# Reading a Basic, Aromatic Groove: A Two-Helix Binder on Ribosomal Protein L22

The target is the 50S ribosomal protein L22 from an endosymbiont of the fungus Glomus versiforme, a protein that binds ribosomal RNA. The binder is a minibinder of 84 residues whose two long helices both face the target.

Target sequence: MKKNSSSPANLIIRCRSLTISPQKMRPVVNLVRRKEIDYSLNTLRFLPQKGARILHKILQGAVKQVDKKPEKEKKNFYISQIRVDQGSIRKKLIIRAKGSANTLRQATSHLFLCLSPKEENK

Starting binder sequence: NRLERLKKRYKKLKKKIEKKRDKALKKMQYYHNRLEELEKSKGASKKEIREIRRKLKAVRKRFIRLADRINKIEDKLEAIDEAQ

Backbone model:
Amino acid sequence: MKKNSSSPANLIIRCRSLTISPQKMRPVVNLVRRKEIDYSLNTLRFLPQKGARILHKILQGAVKQVDKKPEKEKKNFYISQIRVDQGSIRKKLIIRAKGSANTLRQATSHLFLCLSPKEENK
Amino acid sequence: NRLERLKKRYKKLKKKIEKKRDKALKKMQYYHNRLEELEKSKGASKKEIREIRRKLKAVRKRFIRLADRINKIEDKLEAIDEAQ
């Protein structure tokens, strides 16, 4: 039985309705799964994918939350759990030449992120 | 005992691949910074910019391949831990 997400030291972040499909987001997530936040930020900033920019911004916000913790709770954090769920599908009307109209369907994603403190020996 | 030997093999392989991945990350940073410098320069040759973009694209692909190998090894290590 896993209890990682229920630990009181963990930081849980949920992001809804990200403007990226799960198919495009998951490869980016896999690059940082199980990695320290510092490593993840340094990796994501050099990648061209939209998902890398989105995740970099989310992790920068998470760092600010970690920095606000009391002195004795400040620890090196890593990404212990991260997953991408399918969000709703957005519809956008595209009006084309010759009077026709098309519907553009855009998938969205929900991101679950758990940051856990890294033990000194681990 | 067999699981412990397998775990040690995977950890050794993981460390070897991590060294290569970290070298690729450093090259990504270098080419990214070099490309920014060239794009700001007035005299930069289009040929040189294309060459640096090609090198950056290649090292990004190598980094992703190495990172994927590391993830697969980490998945195997987790499975071994769960079997114990």
């Amino acid at each position: 039985m896993k209890k990682n997400s229920s630990s009181p030291a963990n930081l849980i972040i949920r992001c809804r309705s990200l403007t990226i499909s799960p198919q495009k987001m998951r490869p980016v997530v896999n690059l940082v799964r199980r990695k320290e936040i510092d490593y993840s930020l340094n990796t994501l900033r050099f990648l061209p994918q939209k998902g890398a920019r989105i995740l970099h911004k989310i992790l920068q916000g998470a760092v600010k939350q970690v920095d606000k913790k009391p002195e004795k709770e400040k620890k090196n954090f890593y990404i212990s759990q991260i997953r991408v769920d399918q969000g709703s599908i957005r519809k956008k009307l595209i009006i084309r030449a010759k009077g026709s109209a098309n519907t553009l369907r855009q998938a969205t994603s929900h991101l679950f992120l758990c940051l856990s403190p890294k033990e000194e020996n681990k | 005992n067999r699981l412990e030997r397998l775990k040690k093999r995977y950890k050794k392989l993981k460390k070897k691949i991590e060294k290569k991945r970290d070298k690729a990350l450093k090259k990504m940073q270098y080419y990214h910074n070099r490309l920014e410098e060239l794009e700001k320069s007035k005299g930069a040759s289009k040929k040189e910019i294309r060459e640096i973009r090609r090198k950056l694209k290649a090292v990004r692909k190598r980094f992703i391949r190495l990172a994927d190998r590391i993830n697969k090894i980490e998945d195997k290590l987790e499975a071994i831990d769960e079997a114990q």

The site poses a mixed chemical problem. At one end, the target offers positive charge from R34 and K35, close to the greasy side chain of L31. At the other end lie F46, L47 and P48, which are largely nonpolar. Between them sit Y39, N42 and T43, which can be both packed against and hydrogen-bonded. A binder must therefore supply acid, grease and polar groups, each in its own place.

In the starting design, helix 1 brought R21, L25, M28, Q29 and H32 to Y39 and F46. Helix 2 brought R60, F63 and I64 to the middle and the nonpolar end, and E74, D75 and E78 to the basic end. This design was the first baseline, and each mutant was made from the best design so far.

Everything below, structures and outcomes alike, was computed by a model and has not been tested in the laboratory.

## 1. E74A

Under E74A, binding to the target was predicted to be far worse, and the baseline stayed as it was. E74, on helix 2, had packed on the target's R34 and formed salt bridges with R34 and K35. The mutant gave no placement reliable enough for its contacts to be read. Alanine has no charge and little bulk, so the likely reason is that two basic target residues lost their acidic partner.

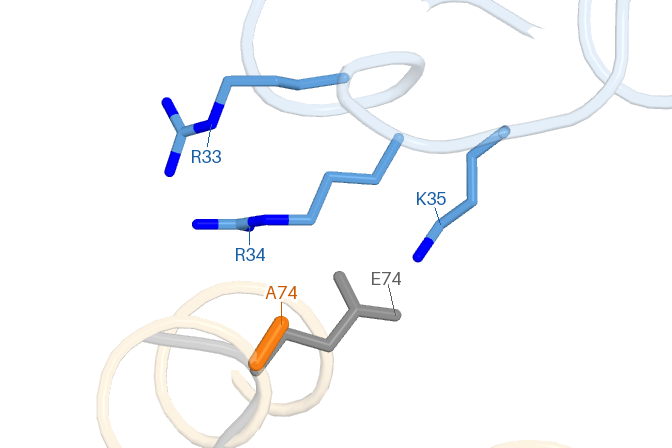
The E74A edit near the target's R33, R34 and K35, laid onto the earlier design's pose, with the old side chain gray, the new one orange and the target's residues blue. Here and below, any dashes link polar atoms that lie close in one sampled model; a bond that most other predictions lack is treated as absent in the text.

## 2. R60K

Predicted affinity for the R60K mutant went down by a large margin, so R60 was kept. This helix 2 residue had hydrogen-bonded to the backbone of the target's F46 and packed on P48. No trustworthy pose emerged for the lysine. Both side chains are positive, so charge alone does not seem to be what mattered; arginine's larger head, with more hydrogen-bonding groups, probably did.

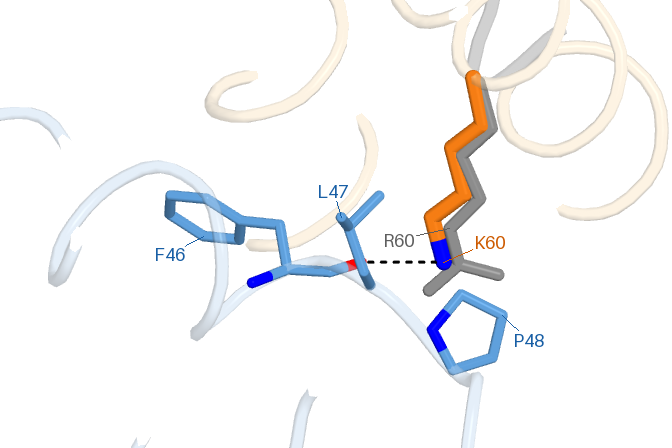
The R60K edit beside the target's F46, L47 and P48.

## 3. F63Y, E74D and E82K

The binder was changed by three helix 2 edits: F63Y, E74D and E82K. What followed for predicted binding was severe impairment, and none was carried forward. Y63 kept the packing on the target's T43 and added hydrogen bonds to Y39 and T43. D74, in contrast, was left with only marginal contact with R34, where E74 had packed and formed salt bridges. Position 82 had no lasting contact before or after. Aspartate is one carbon shorter than glutamate, which may explain the lost reach, but the three edits were not separated.

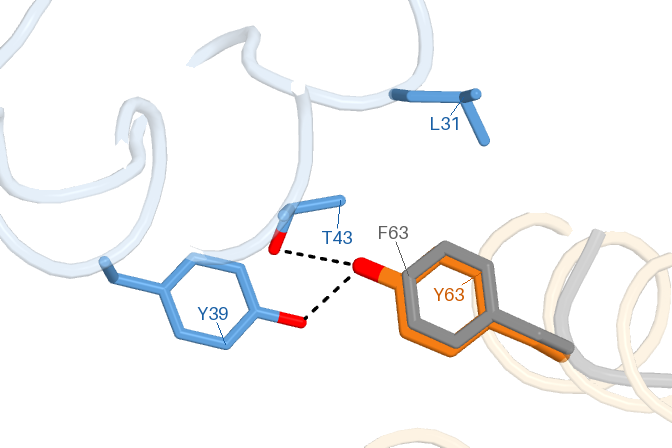
The F63Y edit beside the target's L31, Y39 and T43.

## 4. M28R, E74D and E78L

Under M28R, E74D and E78L together, binding to the target was predicted to be far worse, and the baseline was retained. M28, on helix 1, had packed on the target's F46, while E74 and E78 on helix 2 had formed salt bridges with R34. The model offered no dependable pose for the mutant. The set put a positive charge where a nonpolar side chain had met F46 and weakened the acidic character facing R34. Either change could have hurt, and the result cannot say which did.

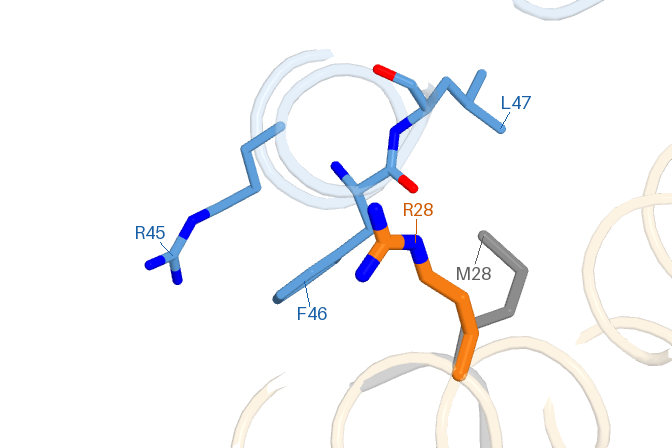
The M28R edit near the target's R45, F46 and L47, laid onto the earlier design's pose.

## 5. H32Y

Predicted affinity for the H32Y mutant went up, and the edit was carried forward into a new baseline. H32, on helix 1, had packed on the target's F46, and Y32 did the same. Elsewhere, the binder's R60 gained packing on L47. Tyrosine's larger aromatic ring plausibly suits a phenylalanine neighbor better than histidine's smaller, more polar one.

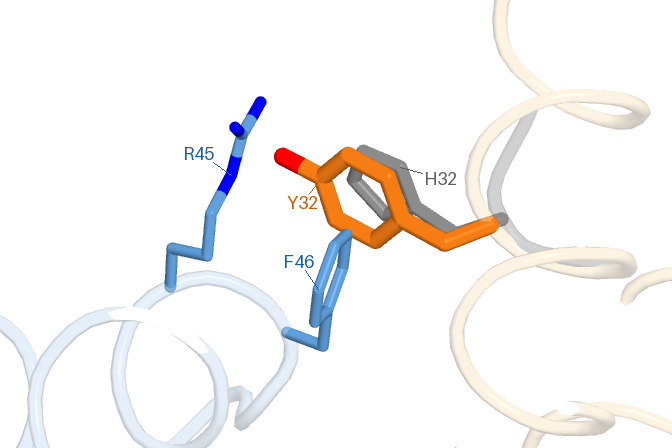
The H32Y edit beside the target's R45 and F46.

## 6. R60W

The binder was changed by R60W, now on the baseline containing Y32. What followed for predicted binding was impairment, and R60 stayed. Tryptophan kept the packing on the target's L47 and P48 and extended it to Q49, but the hydrogen bond to the backbone of F46 was gone. Nearby, F63 gained packing on L31, and N71 exchanged a hydrogen bond with R34 for one to the backbone of N30. The extra packing apparently did not make up for the lost polar contact at F46.

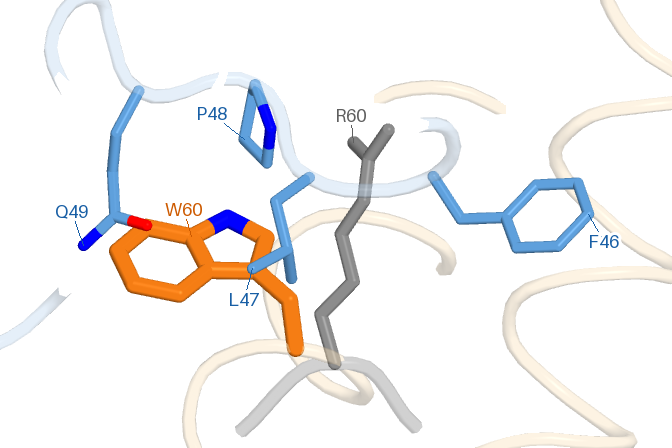
The R60W edit beside the target's F46, L47, P48 and Q49.

## 7. N71Q

Under N71Q, binding to the target was predicted to be far worse, and the edit was dropped. N71, on helix 2, had hydrogen-bonded to the target's R34; Q71 made only slight contact with N30. The losses spread: I64 no longer packed on L31, and E74 lost both its packing and its salt bridge with R34. Glutamine carries the same amide on a longer chain, so the likely problem was size rather than polarity.

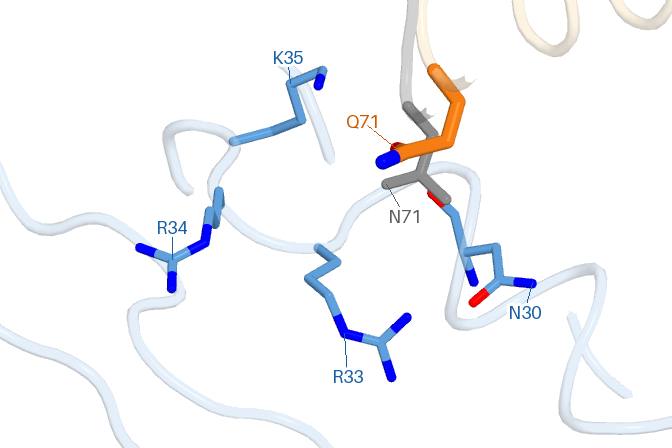
The N71Q edit near the target's N30, R33, R34 and K35.

## 8. L25D, Y32F and E78Y

Predicted affinity for the mutant carrying L25D, Y32F and E78Y went down steeply, leaving the baseline unchanged. On helix 1, L25 had packed on the target's Y39 and Y32 on F46; on helix 2, E78 had formed a salt bridge with R34. No pose was firm enough to show what replaced these contacts. Placing a charged aspartate where leucine had met an aromatic ring is a plausible cause, but the other two edits could have contributed.

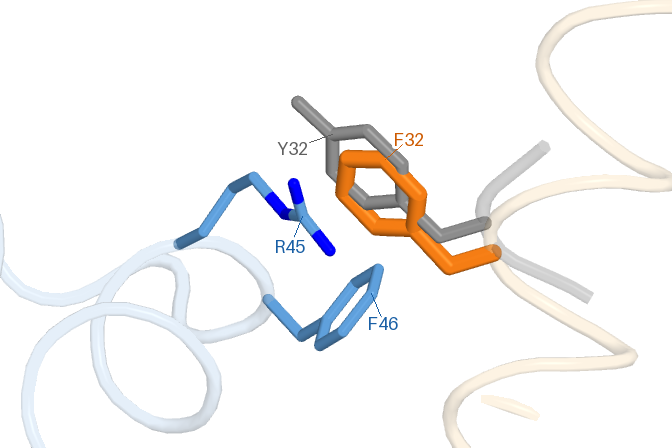
The Y32F edit beside the target's R45 and F46.

## 9. Q29G, F63H and E78I

The binder was changed by Q29G on helix 1 and by F63H and E78I on helix 2. What followed for predicted binding was enhancement, and all three edits joined Y32 in the new baseline. H63 kept F63's packing on the target's T43 and added a hydrogen bond to Y39. Two contacts shrank: G29 had little left of Q29's packing on F46, and I78 lost E78's salt bridge with R34. L25 gained packing on N42 and T43, while R21 lost its hydrogen bond to Y39. N71 again traded R34 for the backbone of N30. A side chain that is both aromatic and polar plausibly suits the Y39 and T43 region, but the gain belongs to the set, not to any one edit.

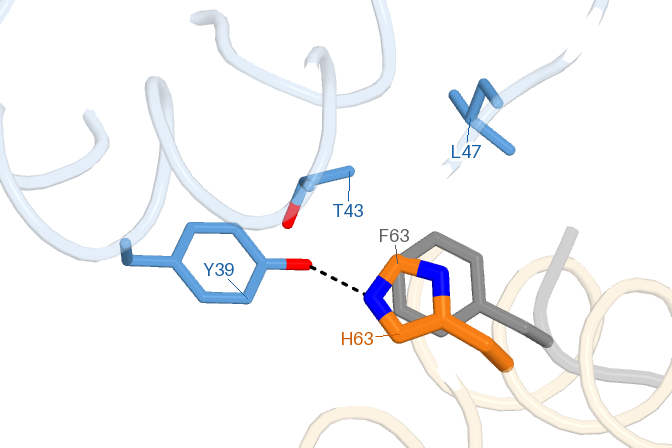
The F63H edit beside the target's Y39, T43 and L47.

## 10. K19V, K26A and R34K

Under K19V, K26A and R34K, all on helix 1, binding to the target was predicted to be essentially unaffected, and none was adopted. The binder's own R34 is meant here, not the target's. None of the three positions held a lasting target contact before or after the edits, which fits the flat result.

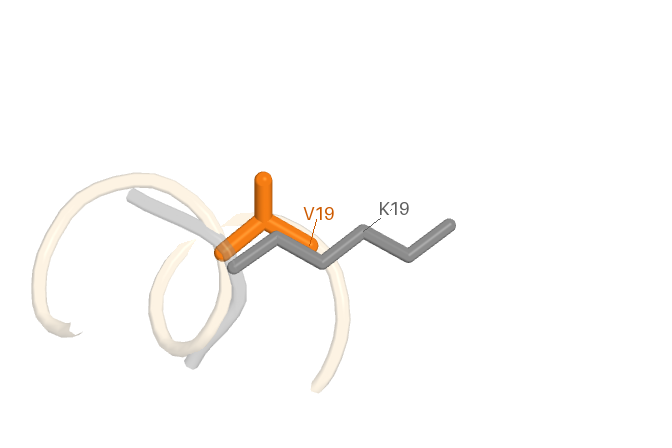
The K19V edit on helix 1, where no target residue is close enough to be drawn.

## 11. G29A, E74A and D75K

Predicted affinity for the mutant with G29A, E74A and D75K went down greatly, and the baseline held. A29, on helix 1, regained packing on the target's F46. On helix 2, however, E74 had packed on R34 and bridged R34 and K35, and D75 had bridged R34; neither replacement kept a steady contact. L25 also stopped packing on T43. Removing two acids and adding a positive charge near a basic patch is the likeliest reason, though the share of each edit is unknown.

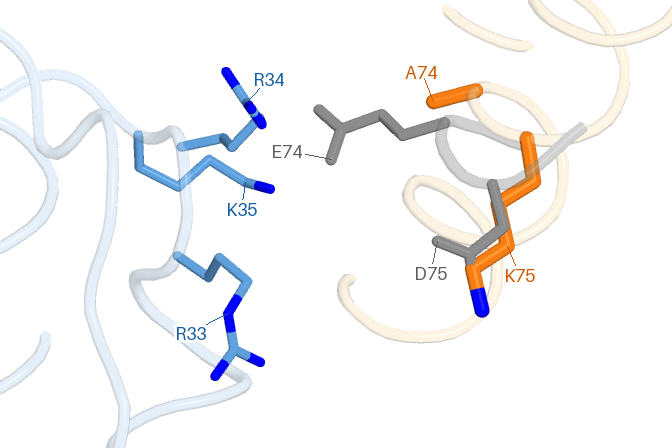
The E74A and D75K edits near the target's R33, R34 and K35.

## 12. N33Y

The binder was changed by N33Y on helix 1. What followed for predicted binding was no net effect, so N33 remained. The asparagine had only grazed the target's R45, whereas Y33 hydrogen-bonded to R45 and packed on F46. The contacts do not explain why these apparent gains brought no benefit.

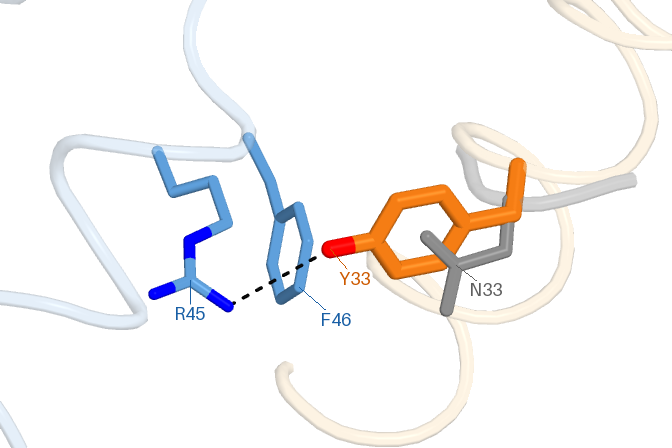
The N33Y edit beside the target's R45 and F46.

## 13. R21Y

Under R21Y, binding to the target was predicted to be far worse, and R21 was kept. Both the arginine and the tyrosine packed on the target's Y39 from helix 1. What disappeared lay elsewhere: H63's hydrogen bond to Y39 and E74's salt bridge with K35. Tyrosine's rigid ring may have disturbed its surroundings in a way the flexible arginine did not, but the size of the drop is not fully explained.

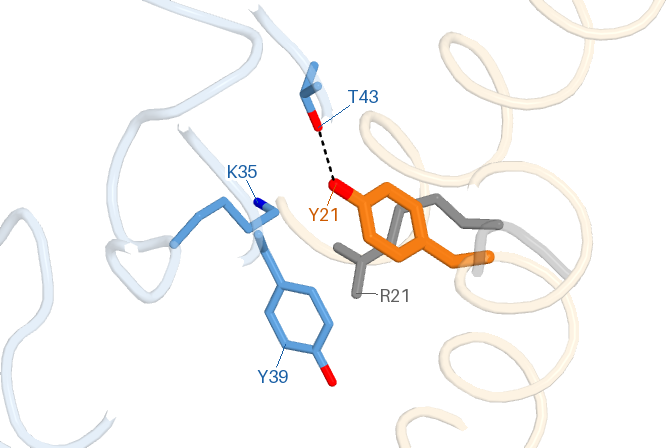
The R21Y edit beside the target's K35, Y39 and T43.

## 14. D68L

Predicted affinity for the D68L mutant stayed about the same, and the edit was not taken up. D68, on helix 2, had no lasting target contact, and L68 made none either. Exchanging a charge for grease probably mattered little to binding because the position does not engage the target.

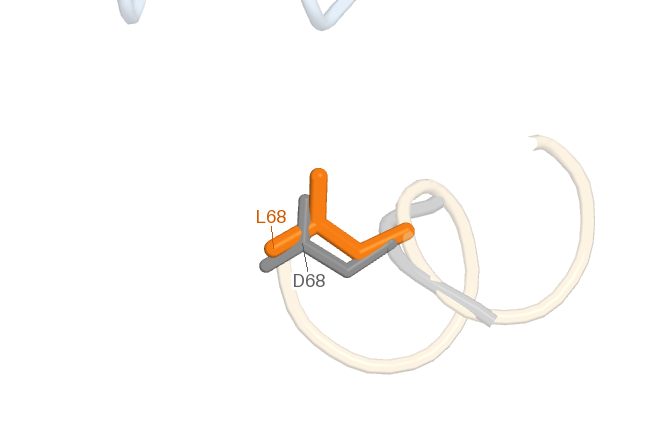
The D68L edit on helix 2, where no target residue is close enough to be drawn.

## 15. R34K, K57R and I70V

The binder was changed by R34K on helix 1 and by K57R and I70V on helix 2. What followed for predicted binding was no net effect, and the baseline stood. The binder's positions 34 and 57 had no steady contact in either form, and position 70 stayed at the margin of the target's K35. Each edit also kept the general character of its side chain, so little change would be expected.

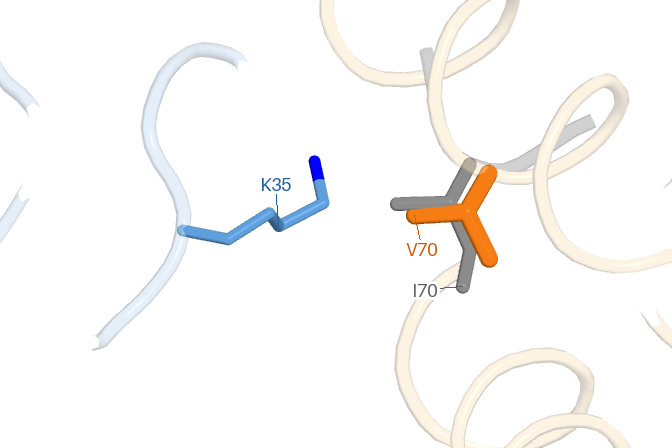
The I70V edit beside the target's K35.

## 16. D22N

Under D22N, binding to the target was predicted to be much the same, and D22 stayed. This helix 1 residue only skimmed the target's Y39, as did its replacement. Asparagine is close to aspartate in size but uncharged, so a negative charge seems to be of little use here.

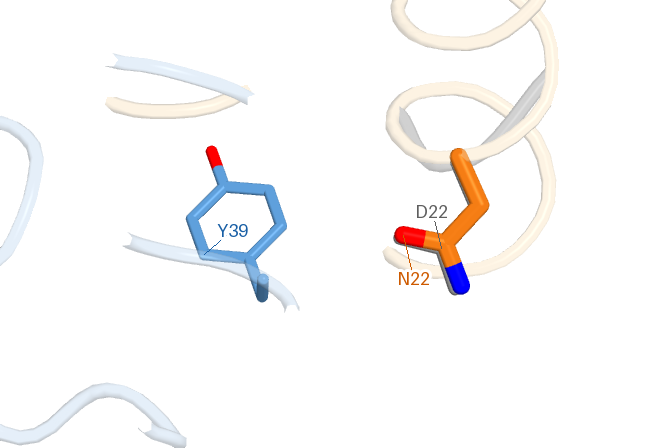
The D22N edit beside the target's Y39.

## 17. R60Y

Predicted affinity for the R60Y mutant went down, and R60 was again retained. Y60 packed on the target's L47, P48 and Q49 and hydrogen-bonded to Q49, but the arginine's hydrogen bond to the backbone of F46 was lost. As with tryptophan at this position, an aromatic ring found partners yet seemingly could not replace what arginine supplied.

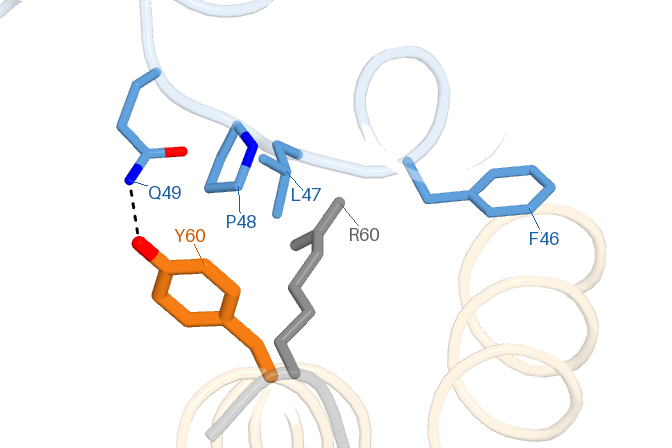
The R60Y edit beside the target's F46, L47, P48 and Q49.

## 18. I70E

The binder was changed by I70E on helix 2. What followed for predicted binding was no net effect, and I70 was kept. E70, like I70, made only passing contact with the target's K35, while E74 lost its salt bridge with that lysine. An added acid near a basic residue might have been expected to help, but it formed no firm contact of its own.

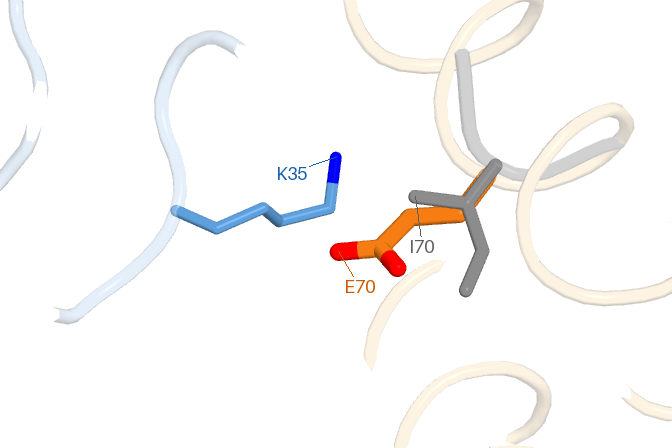
The I70E edit beside the target's K35.

## 19. K8A

Under K8A, binding to the target was predicted to be about the same, and the edit was not carried forward. K8, on helix 1, had no steady contact with the target, and neither did A8. Trimming a side chain that does not engage the target would be expected to change little.

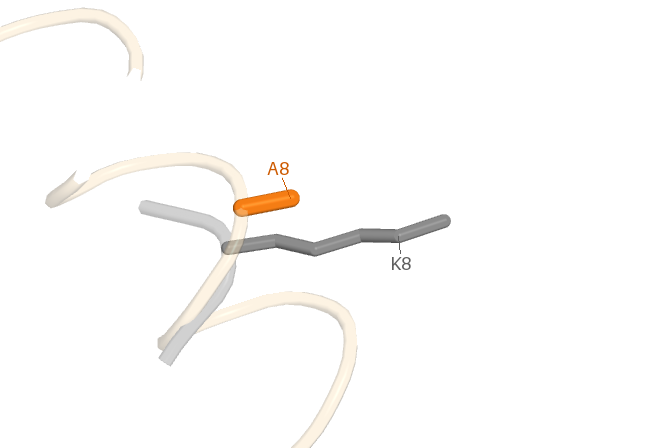
The K8A edit on helix 1, where no target residue is close enough to be drawn.

## The final design

The best design overall was the baseline set by the mutant with Q29G, F63H and E78I, which also carried H32Y. It was predicted to bind far better than the starting design, with a confidently modelled interface.

Final binder sequence: NRLERLKKRYKKLKKKIEKKRDKALKKMGYYYNRLEELEKSKGASKKEIREIRRKLKAVRKRHIRLADRINKIEDKLIAIDEAQ

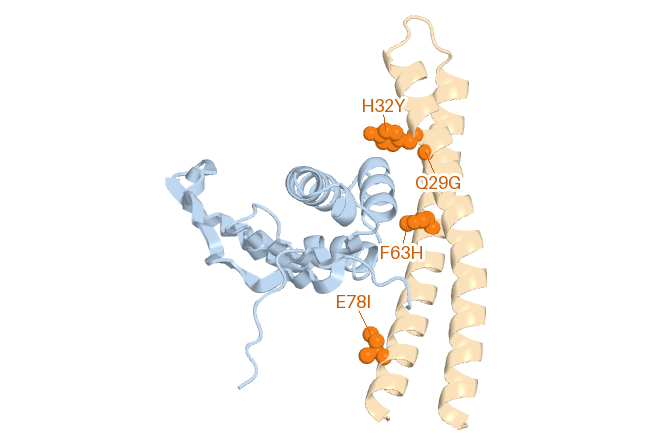
The whole final complex, with the target pale blue, the binder pale orange and the side chains that differ from the start shown as orange spheres.

## What this target wants from a binder

At the basic end, the predictions favor glutamate at position 74, facing the target's R34 and K35. Alanine alone was costly there, and aspartate appeared only in mutants that failed alongside other edits. D75 also bridges R34, but its replacement was never tested alone. Acid is not needed everywhere nearby: isoleucine at 78 was accepted within an improved set, and glutamate at 70 brought no gain. Position 71 favors asparagine's short amide over glutamine's longer one.

At the nonpolar end, the predictions favor arginine at position 60, which combines packing on L47 and P48 with a hydrogen bond to the backbone of F46. Lysine, tryptophan and tyrosine all fared worse. Tyrosine at 32 is favored over histidine for packing on F46. L25 and M28 supply further nonpolar contact; charged replacements there are best avoided, though both were tested only in combination.

In the middle, arginine at 21 is strongly favored over tyrosine against Y39. Histidine at 63 can pack on T43 and hydrogen-bond to Y39, but its benefit was not separated from that of glycine at 29 and isoleucine at 78.

Two broader lessons follow. New contacts do not guarantee better predicted binding, as tyrosine at positions 33 and 60 showed. And positions without steady contact, such as 8 and 68, offered little to gain, so the predictions favor protecting the key contacts at 21, 60, 71 and 74 first.